Client: The target is speckle-type POZ protein from Cricetulus griseus, possibly just one domain of it. What is the site like?

Consultant: It is an almost entirely helical surface that mixes hydrophobic and charged side chains. The structures and binding effects here are all computed, and none of these binders has been made or assayed.

Client: The target sequence is: MFEHDMEERRKNRVEIQDVEPQVFKAMMDFIYTGKAPDLHSMADAVLAAADKYGLERLKVMCEDALCRDLCVENAAHTLILADLHSAGQLKTKTLDFITARASDVSETSSWKTMMVYSL

The starting antibody Fv is: VH: QVQLVQSGAEVKKPGSSVKVSCKASGGLSKSSAIGWVRQAPGQGLEWVGSVVIFNDKTNYARKFQGRVTITADKSSNIAYMELTSLRFEDTAVYYCARSDFLPYSSSGKPLPPYMDVWGQGTTVTVSS VL: QSALTQPPSASGSPGQSVTISCTGTYNDVGKYEGISWYQQHAGKVPKLMIFENSNRPSGVPDRFSGSKSGNTASLTVSGLQAEDEADYYCSSLDFTRAMWVFGGGTKLTVL

Predicted starting complex, target first:
């Protein structure tokens, strides 16, 4: 949808100064080339931007990157990200990971933060 | 850059209610929570409660349970705290503060929450 | 009701270092949750000085440092200046009660 809405895209470029320059560049690279190099280092921030601006293919690419980086220490955080941005595939994979590693994940600070905020 | 601007001072009688507003210029991200902290004259900081923006979940200090309602209007970026059945002991400055529990970086570790932006405070005086 | 214990006052002369302690009373203050520190000048709003035990927000001088050992967090102000005279509060989340907690505050006086 964004690829065929040049007027809306021009307006959004003026209004998206609330993202970091690297995130903005990753979005622009995707919009004009269909690729997002260096996504691994900023996948969480790019996921937020892709969700906000409706870039579904980029969103899926971010979900894939975040799935590859799942570990005990980031699992709760990743679950919150997936829920916050309606990233269903990431959510399912993260829940599977948490279920498989439940005792380890429950001891992390990120899990305890999640419980305090009733997330 | 987010700034929090609160509504003006209020003078209330015991038994009445007060509703304080907190407007976030520059907007609130989905990962934001707005917390409310009060300070009675000569006293320390006391947490009242919070609301998480993306899911509207609230958490209230037990002391205020049943008397406080915290809400957020995402379309206007205004959070509210309403405190009912006011007592003399509720006389305080009421602050709103923003906490962001999701850093948008590739670290994958959430930061422990902290209040990085504070409103100017709203003085609520309960007197007869 | 404070779960975090601070001394009510601290003092030092200009140029000296002063350390303010913050001791938790419920759980391990340490490795699960970061301590934050807030400065409040008389009549002013609180300002975040330290988060995640030892990190400084942009604009906070490096003479403010935070550390933690066991259940005690510490704020150290080195090279003490007159404008450092303020109340200082530590804060964290109490996982047992699912609430924010503040220390009782420490009034720092510059002699």
């Amino acid at each position: 949808m964004f690829e065929h809405d040049m007027e809306e895209r021009r307006k959004n470029r003026v209004e998206i100064q609330d993202v970091e320059p690297q995130v903005f560049k990753a979005m622009m690279d995707f919009i004009y080339t269909g690729k997002a190099p260096d996504l691994h280092s900023m996948a969480d921030a790019v996921l937020a931007a892709a969700d906000k601006y409706g870039l579904e293919r980029l969103k899926v690419m971010c979900e894939d990157a975040l799935c590859r980086d799942l570990c005990v220490e980031n699992a709760a955080h990743t679950l919150i990200l997936a829920d916050l941005h309606s990233a269903g595939q990431l959510k399912t994979k993260t829940l599977d990971f948490i279920t498989a590693r439940a005792s380890d994940v429950s001891e992390t600070s990120s899990w305890k933060t999640m419980m305090v905020y009733s997330l | 850059q987010v700034q929090l601007v609160q509504s003006g001072a209020e003078v209330k009688k015991p038994g009445s209610s007060v509703k304080v507003s907190c407007k976030a210029s520059g907007g609130l991200s989905k990962s934001s929570a707005i917390g409310w902290v009060r300070q009675a004259p000569g006293q320390g900081l006391e947490w009242v409660g919070s609301v998480v923006i993306f899911n509207d979940k609230t958490n209230y200090a037990r002391k205020f349970q049943g008397r406080v309602t915290i809400t957020a209007d995402k379309s206007s970026n205004i959070a509210y705290m309403e405190l009912t059945s006011l007592r003399f002991e509720d006389t305080a400055v009421y602050y709103c503060a923003r906490s962001d529990f999701l850093p948008y970086s590739s670290s994958g570790k959430p930061l422990p929450p902290y209040m990085d932006v504070w409103g100017q405070g709203t003085t609520v005086t309960v007197s007869s | 009701q404070s779960a975090l214990t601070q001394p009510p006052s601290a003092s030092g002369s200009p140029g000296q270092s002063v350390t303010i302690s913050c001791t938790g009373t419920y759980n391990d203050v340490g490795k699960y949750e970061g301590i934050s520190w807030y400065q409040q000048h008389a009549g002013k709003v609180p300002k975040l000085m330290i988060f995640e035990n030892s990190n400084r927000p942009s604009g906070v001088p490096d003479r403010f440092s935070g550390s933690k050992s066991g259940n005690t967090a510490s704020l150290t102000v080195s090279g003490l200046q007159a404008e450092d005279e303020a109340d200082y509060y530590c804060s964290s989340l109490d996982f047992t009660r699912a609430m924010w907690v503040f220390g009782g505050g420490t009034k720092l006086t510059v002699l």

Consultant: Numbering runs sequentially along each chain. Binder residues are marked VH or VL, and all others belong to the target.

Client: The first step is VH P103S, in CDR-H3. What happens?

Consultant: Predicted affinity increases greatly. The starting design has no reliable pose, whereas VH Ser103 makes a backbone hydrogen bond to His77. Proline lacks an amide hydrogen and restricts the backbone, so removing it may let the loop settle against this helix. This becomes the running best.

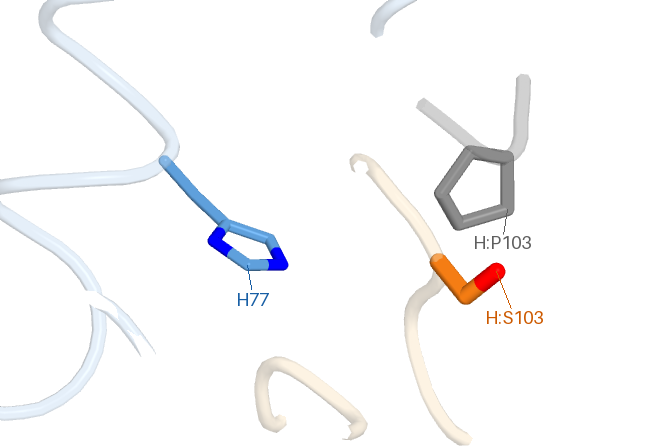
VH P103S near the target's His77, with the old side chain in gray, the new one in orange and target residues in blue. The close-ups each come from a single predicted structure, whose polar contacts are dashed; a bond that most other predictions lack is treated as absent in the text.

Client: What about its neighbour, with VH L102A?

Consultant: That is predicted to be beneficial. VH Leu102 rests against His77, Ile80 and Leu81, while alanine only grazes these and Leu84. VH Phe101 now reaches Leu84 in place of VH Phe54, and the backbone of VL Asn27 bonds to Lys112, although some other contacts go. The smaller side chain may let its neighbours seat better. The running best now carries both mutations.

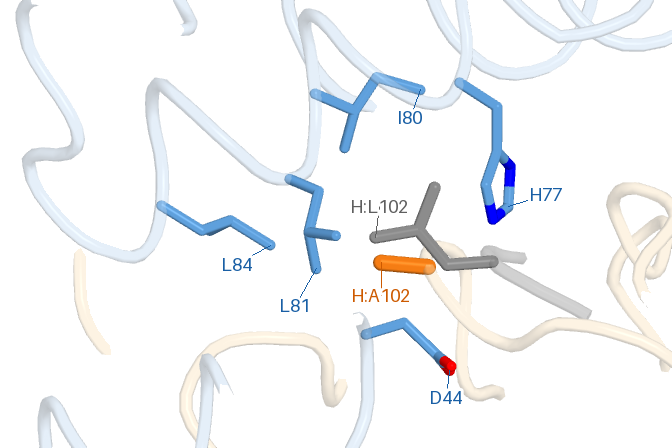
VH L102A with the target's Asp44, His77, Ile80, Leu81 and Leu84.

Client: And VH Y104Q, next along the loop?

Consultant: The modelled interaction gets weaker. VH Tyr104 lies against Asp44, His77 and Leu81, but glutamine offers only a hydrogen bond to Asp44. The bond from VH Ser103 to His77 also disappears. A slim amide probably cannot replace the ring's broad surface, and tyrosine stays.

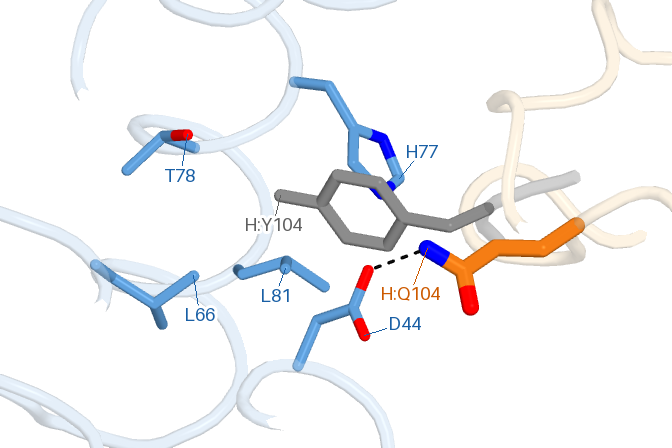
VH Y104Q with the target's Asp44, Leu66, His77, Thr78 and Leu81.

Client: How does VH P110E fare?

Consultant: It is predicted to diminish binding sharply. VH Pro110 sits against Asn74 and His77. Glutamate instead hydrogen-bonds to Ser109 and, through its backbone, to Ser110. The pose moves, and VH Phe101 leaves Leu84 while VH Tyr104 leaves His77. Proline, which is retained, likely holds a loop shape that supports those contacts.

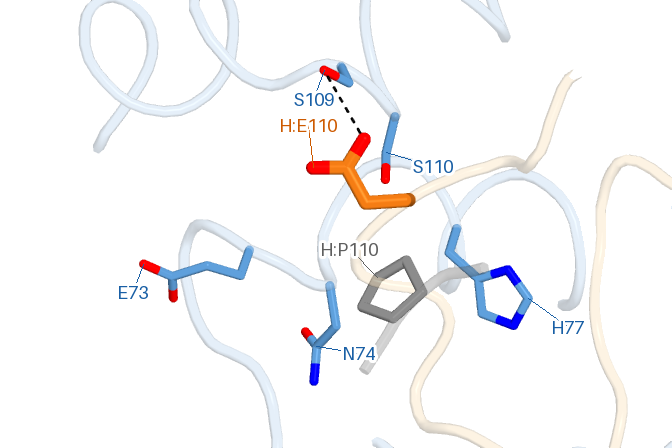
VH P110E with the target's Glu73, Asn74, His77, Ser109 and Ser110.

Client: What does VH Y104F do?

Consultant: Predicted affinity decreases steeply. Phenylalanine keeps the tyrosine's contacts with Asp44, His77 and Leu81, adds Asn74 and makes a backbone hydrogen bond to Asp44, though VH Ser103 again loses its bond to His77. The contacts hardly explain so large a drop. Taken with glutamine, it suggests that this partly polar patch suits a ring with a polar tip, so tyrosine remains.

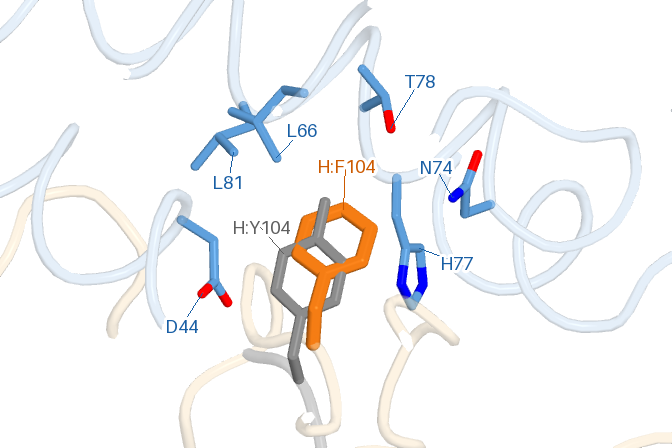
VH Y104F with the target's Asp44, Leu66, Asn74, His77, Thr78 and Leu81.

Client: Over in CDR-H1, what about VH S31T?

Consultant: It is expected to hurt considerably. Serine and threonine both just brush Leu84. However, VH Lys30 loses its salt bridge to Asp51 and its contact with His85, and VH Phe54 replaces VH Phe101 on Leu84. The added methyl may disturb the neighbouring lysine. The running best keeps serine.

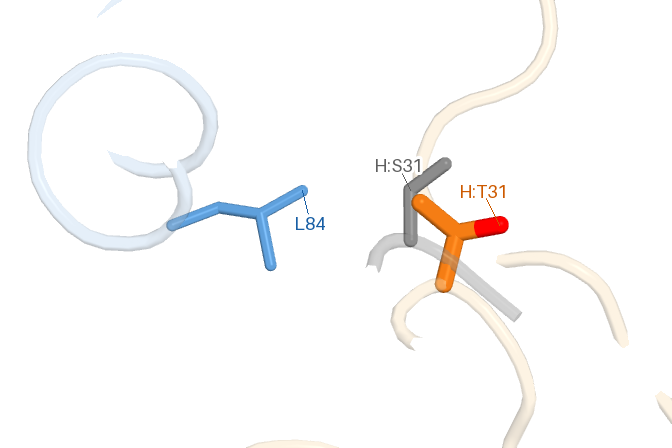
VH S31T with the target's Leu84.

Client: And VL L93M, in CDR-L3?

Consultant: This one is predicted to be deleterious. VL Leu93 nestles against Lys112 and Val116, and its backbone hydrogen-bonds to Lys112. Methionine gives these up for Tyr117, and VL Ala98 loses touch with Met115. Branched leucine seems to fit better than a longer, flexible chain, and it stays.

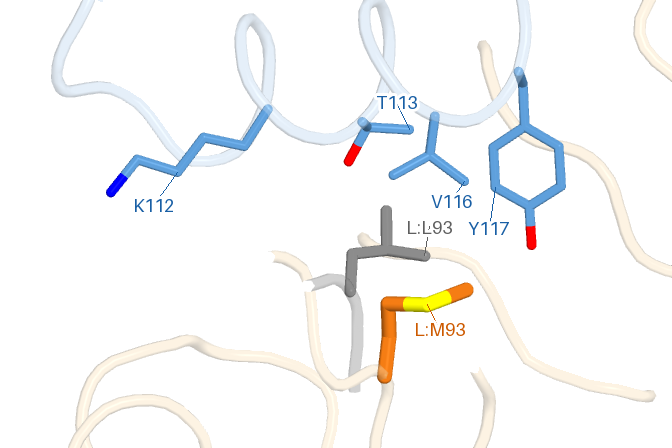
VL L93M with the target's Lys112, Thr113, Val116 and Tyr117.

Client: What comes of VL Y32E, in CDR-L1?

Consultant: Predicted affinity decreases. VL Tyr32 covers Ser109 and Lys112, whereas glutamate finds no lasting partner, despite its charge being opposite to the lysine's. VL Asn27 also loses its bond to Lys112, and VL Lys31 its salt bridge to Glu107. The ring probably helps brace this loop against the target, so the mutation is dropped.

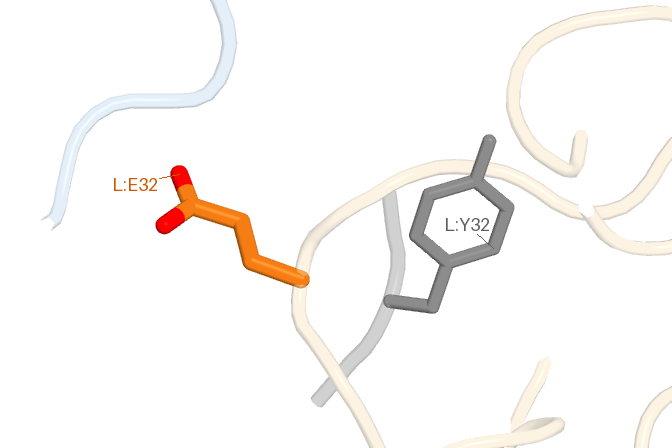
VL Y32E, with the old binder laid onto the new pose and no target residue close enough to draw.

Client: Back in CDR-H3, how about VH P113T?

Consultant: The modelled interaction gets much weaker. VH Pro113 fits against Thr113 and Tyr117, while threonine only skims Thr113. The binder shifts, and VH Phe101 comes away from Ile80 and Leu84. Proline likely supplies both loop rigidity and a nonpolar face for the target's tyrosine, and it is kept.

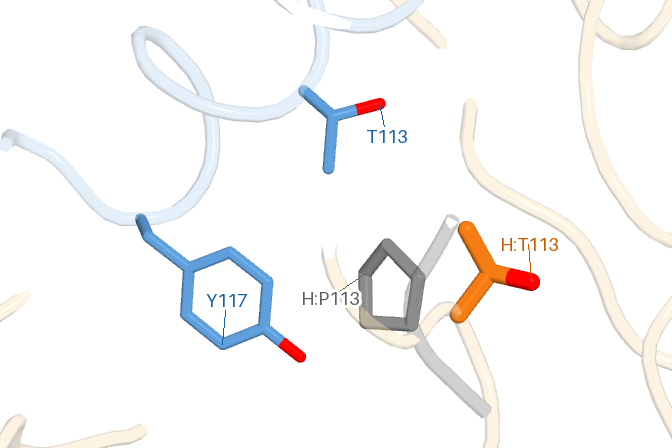
VH P113T with the target's Thr113 and Tyr117.

Client: And VH P113H at the same position?

Consultant: It is predicted to be strongly deleterious. Histidine also loses Tyr117 and scarcely meets Thr113. The pose changes again, costing VH Ser103 its bond to His77 and VH Pro110 its contact with Asn74. Neither a small polar side chain nor an aromatic one replaces proline, which points to its compact, constrained ring. The running best is unchanged.

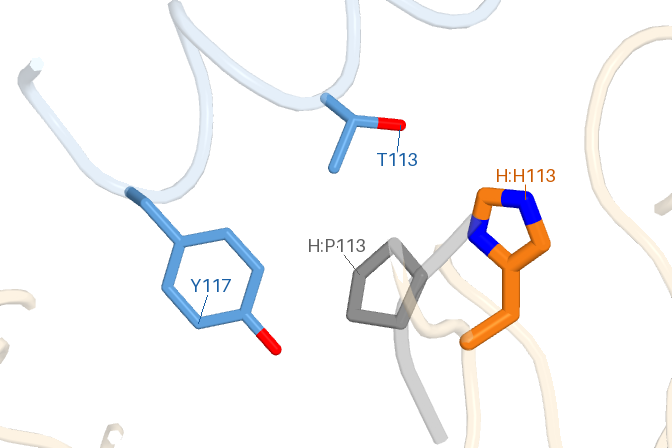
VH P113H with the target's Thr113 and Tyr117.

Client: What is the effect of VH S103R?

Consultant: It is expected to hurt a great deal. The serine's backbone bond to His77 gives way to a glancing contact, and VL Glu33 loses its backbone bond to Ser109. Arginine, like proline, fares far worse than serine in the predictions, so the position may need a small residue with a free backbone. Serine stays.

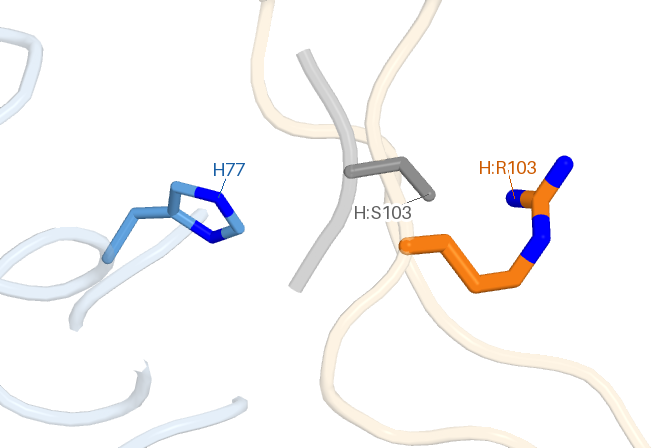
VH S103R with the target's His77.

Client: What about VL F95D, in CDR-L3?

Consultant: That is predicted to boost binding. VL Phe95 simply leans on Lys112. Aspartate forms a salt bridge with that lysine, hydrogen-bonds to Trp111 and sits close against both, as well as Met115. VH Ser31 and VH Phe54 also settle onto Leu84 and Asp83, respectively. Charge pairing plausibly outweighs the losses, which include the bond from VH Ser103 to His77. The mutation joins VH P103S/L102A in the running best.

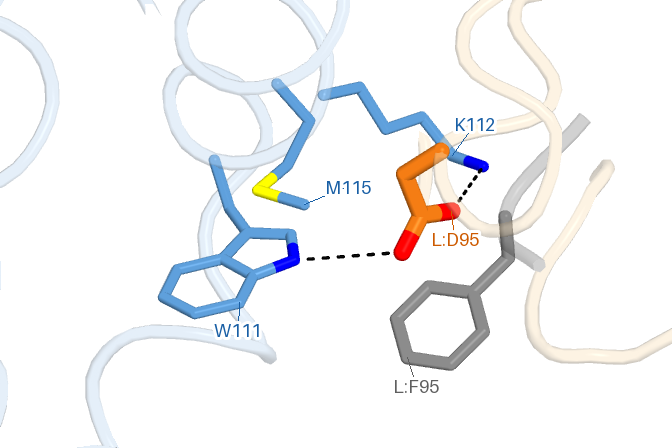
VL F95D with the target's Trp111, Lys112 and Met115, the old binder laid onto the new pose.

Client: And VH S29K, in CDR-H1?

Consultant: It is predicted to be neutral. Neither serine nor lysine makes a persistent contact with the target, so the new charge apparently has nothing to act on. It is not carried forward.

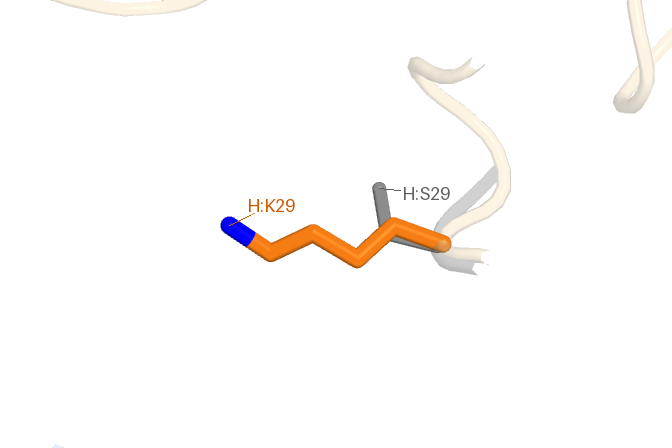
VH S29K, with no target residue near enough to draw.

Client: How does VH S31T fare now that VL Asp95 is present?

Consultant: The modelled interaction gets weaker, though less markedly than before. Serine and threonine both rest on Leu84, so the contacts do not account for the difference. Serine is favored in both backgrounds and remains.

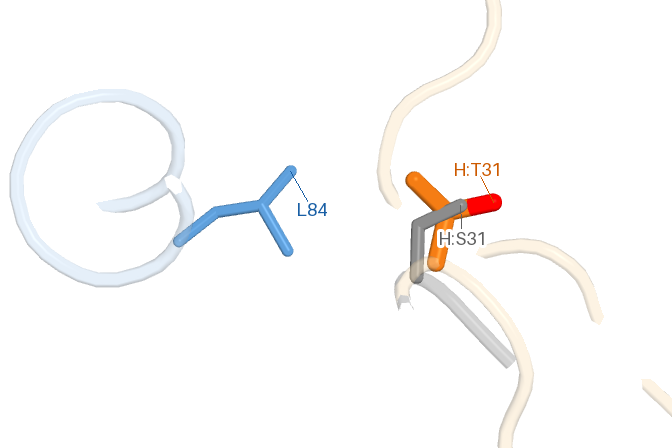
VH S31T with the target's Leu84.

Client: Which design is best overall?

Consultant: It is VH P103S/L102A with VL F95D, which has a confidently modelled interface and far higher predicted affinity than the start. Its sequence is: VH: QVQLVQSGAEVKKPGSSVKVSCKASGGLSKSSAIGWVRQAPGQGLEWVGSVVIFNDKTNYARKFQGRVTITADKSSNIAYMELTSLRFEDTAVYYCARSDFASYSSSGKPLPPYMDVWGQGTTVTVSS VL: QSALTQPPSASGSPGQSVTISCTGTYNDVGKYEGISWYQQHAGKVPKLMIFENSNRPSGVPDRFSGSKSGNTASLTVSGLQAEDEADYYCSSLDDTRAMWVFGGGTKLTVL

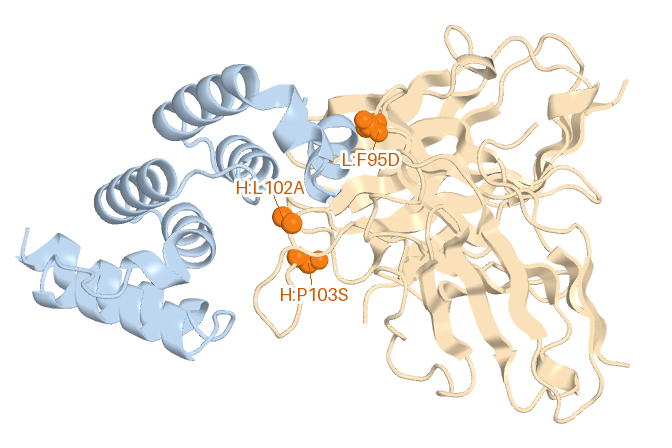
The whole final complex, with the target in pale blue, the binder in pale orange and side chains that differ from the start as orange spheres.

Client: So what does this target want from a binder?

Consultant: Around His77, Ile80 and Leu84, the predictions favor aromatic rings at VH Phe101 and VH Tyr104, with the small VH Ala102 and VH Ser103 between them. VH Pro110 and VH Pro113 appear to shape that loop while meeting His77 and Tyr117, respectively. Nearby, VH Lys30 pairs with Asp51, and VH Ser31 and VH Phe54 cover Leu84.

At Lys112, they favor the acidic VL Asp95 alongside VL Asp28, with nonpolar packing from VL Tyr32 and VL Leu93. VH Ser99 and VL Trp100 hydrogen-bond to Tyr117, and VH Lys57 to the backbone around it, though none of these is varied here.

The predictions argue against replacing either proline, enlarging VH positions 31, 102 or 103, removing the ring or hydroxyl of VH Tyr104, or putting methionine at VL position 93. An added acid is favored where it reaches Lys112, and disfavored where it displaces a packed ring without finding a charged partner.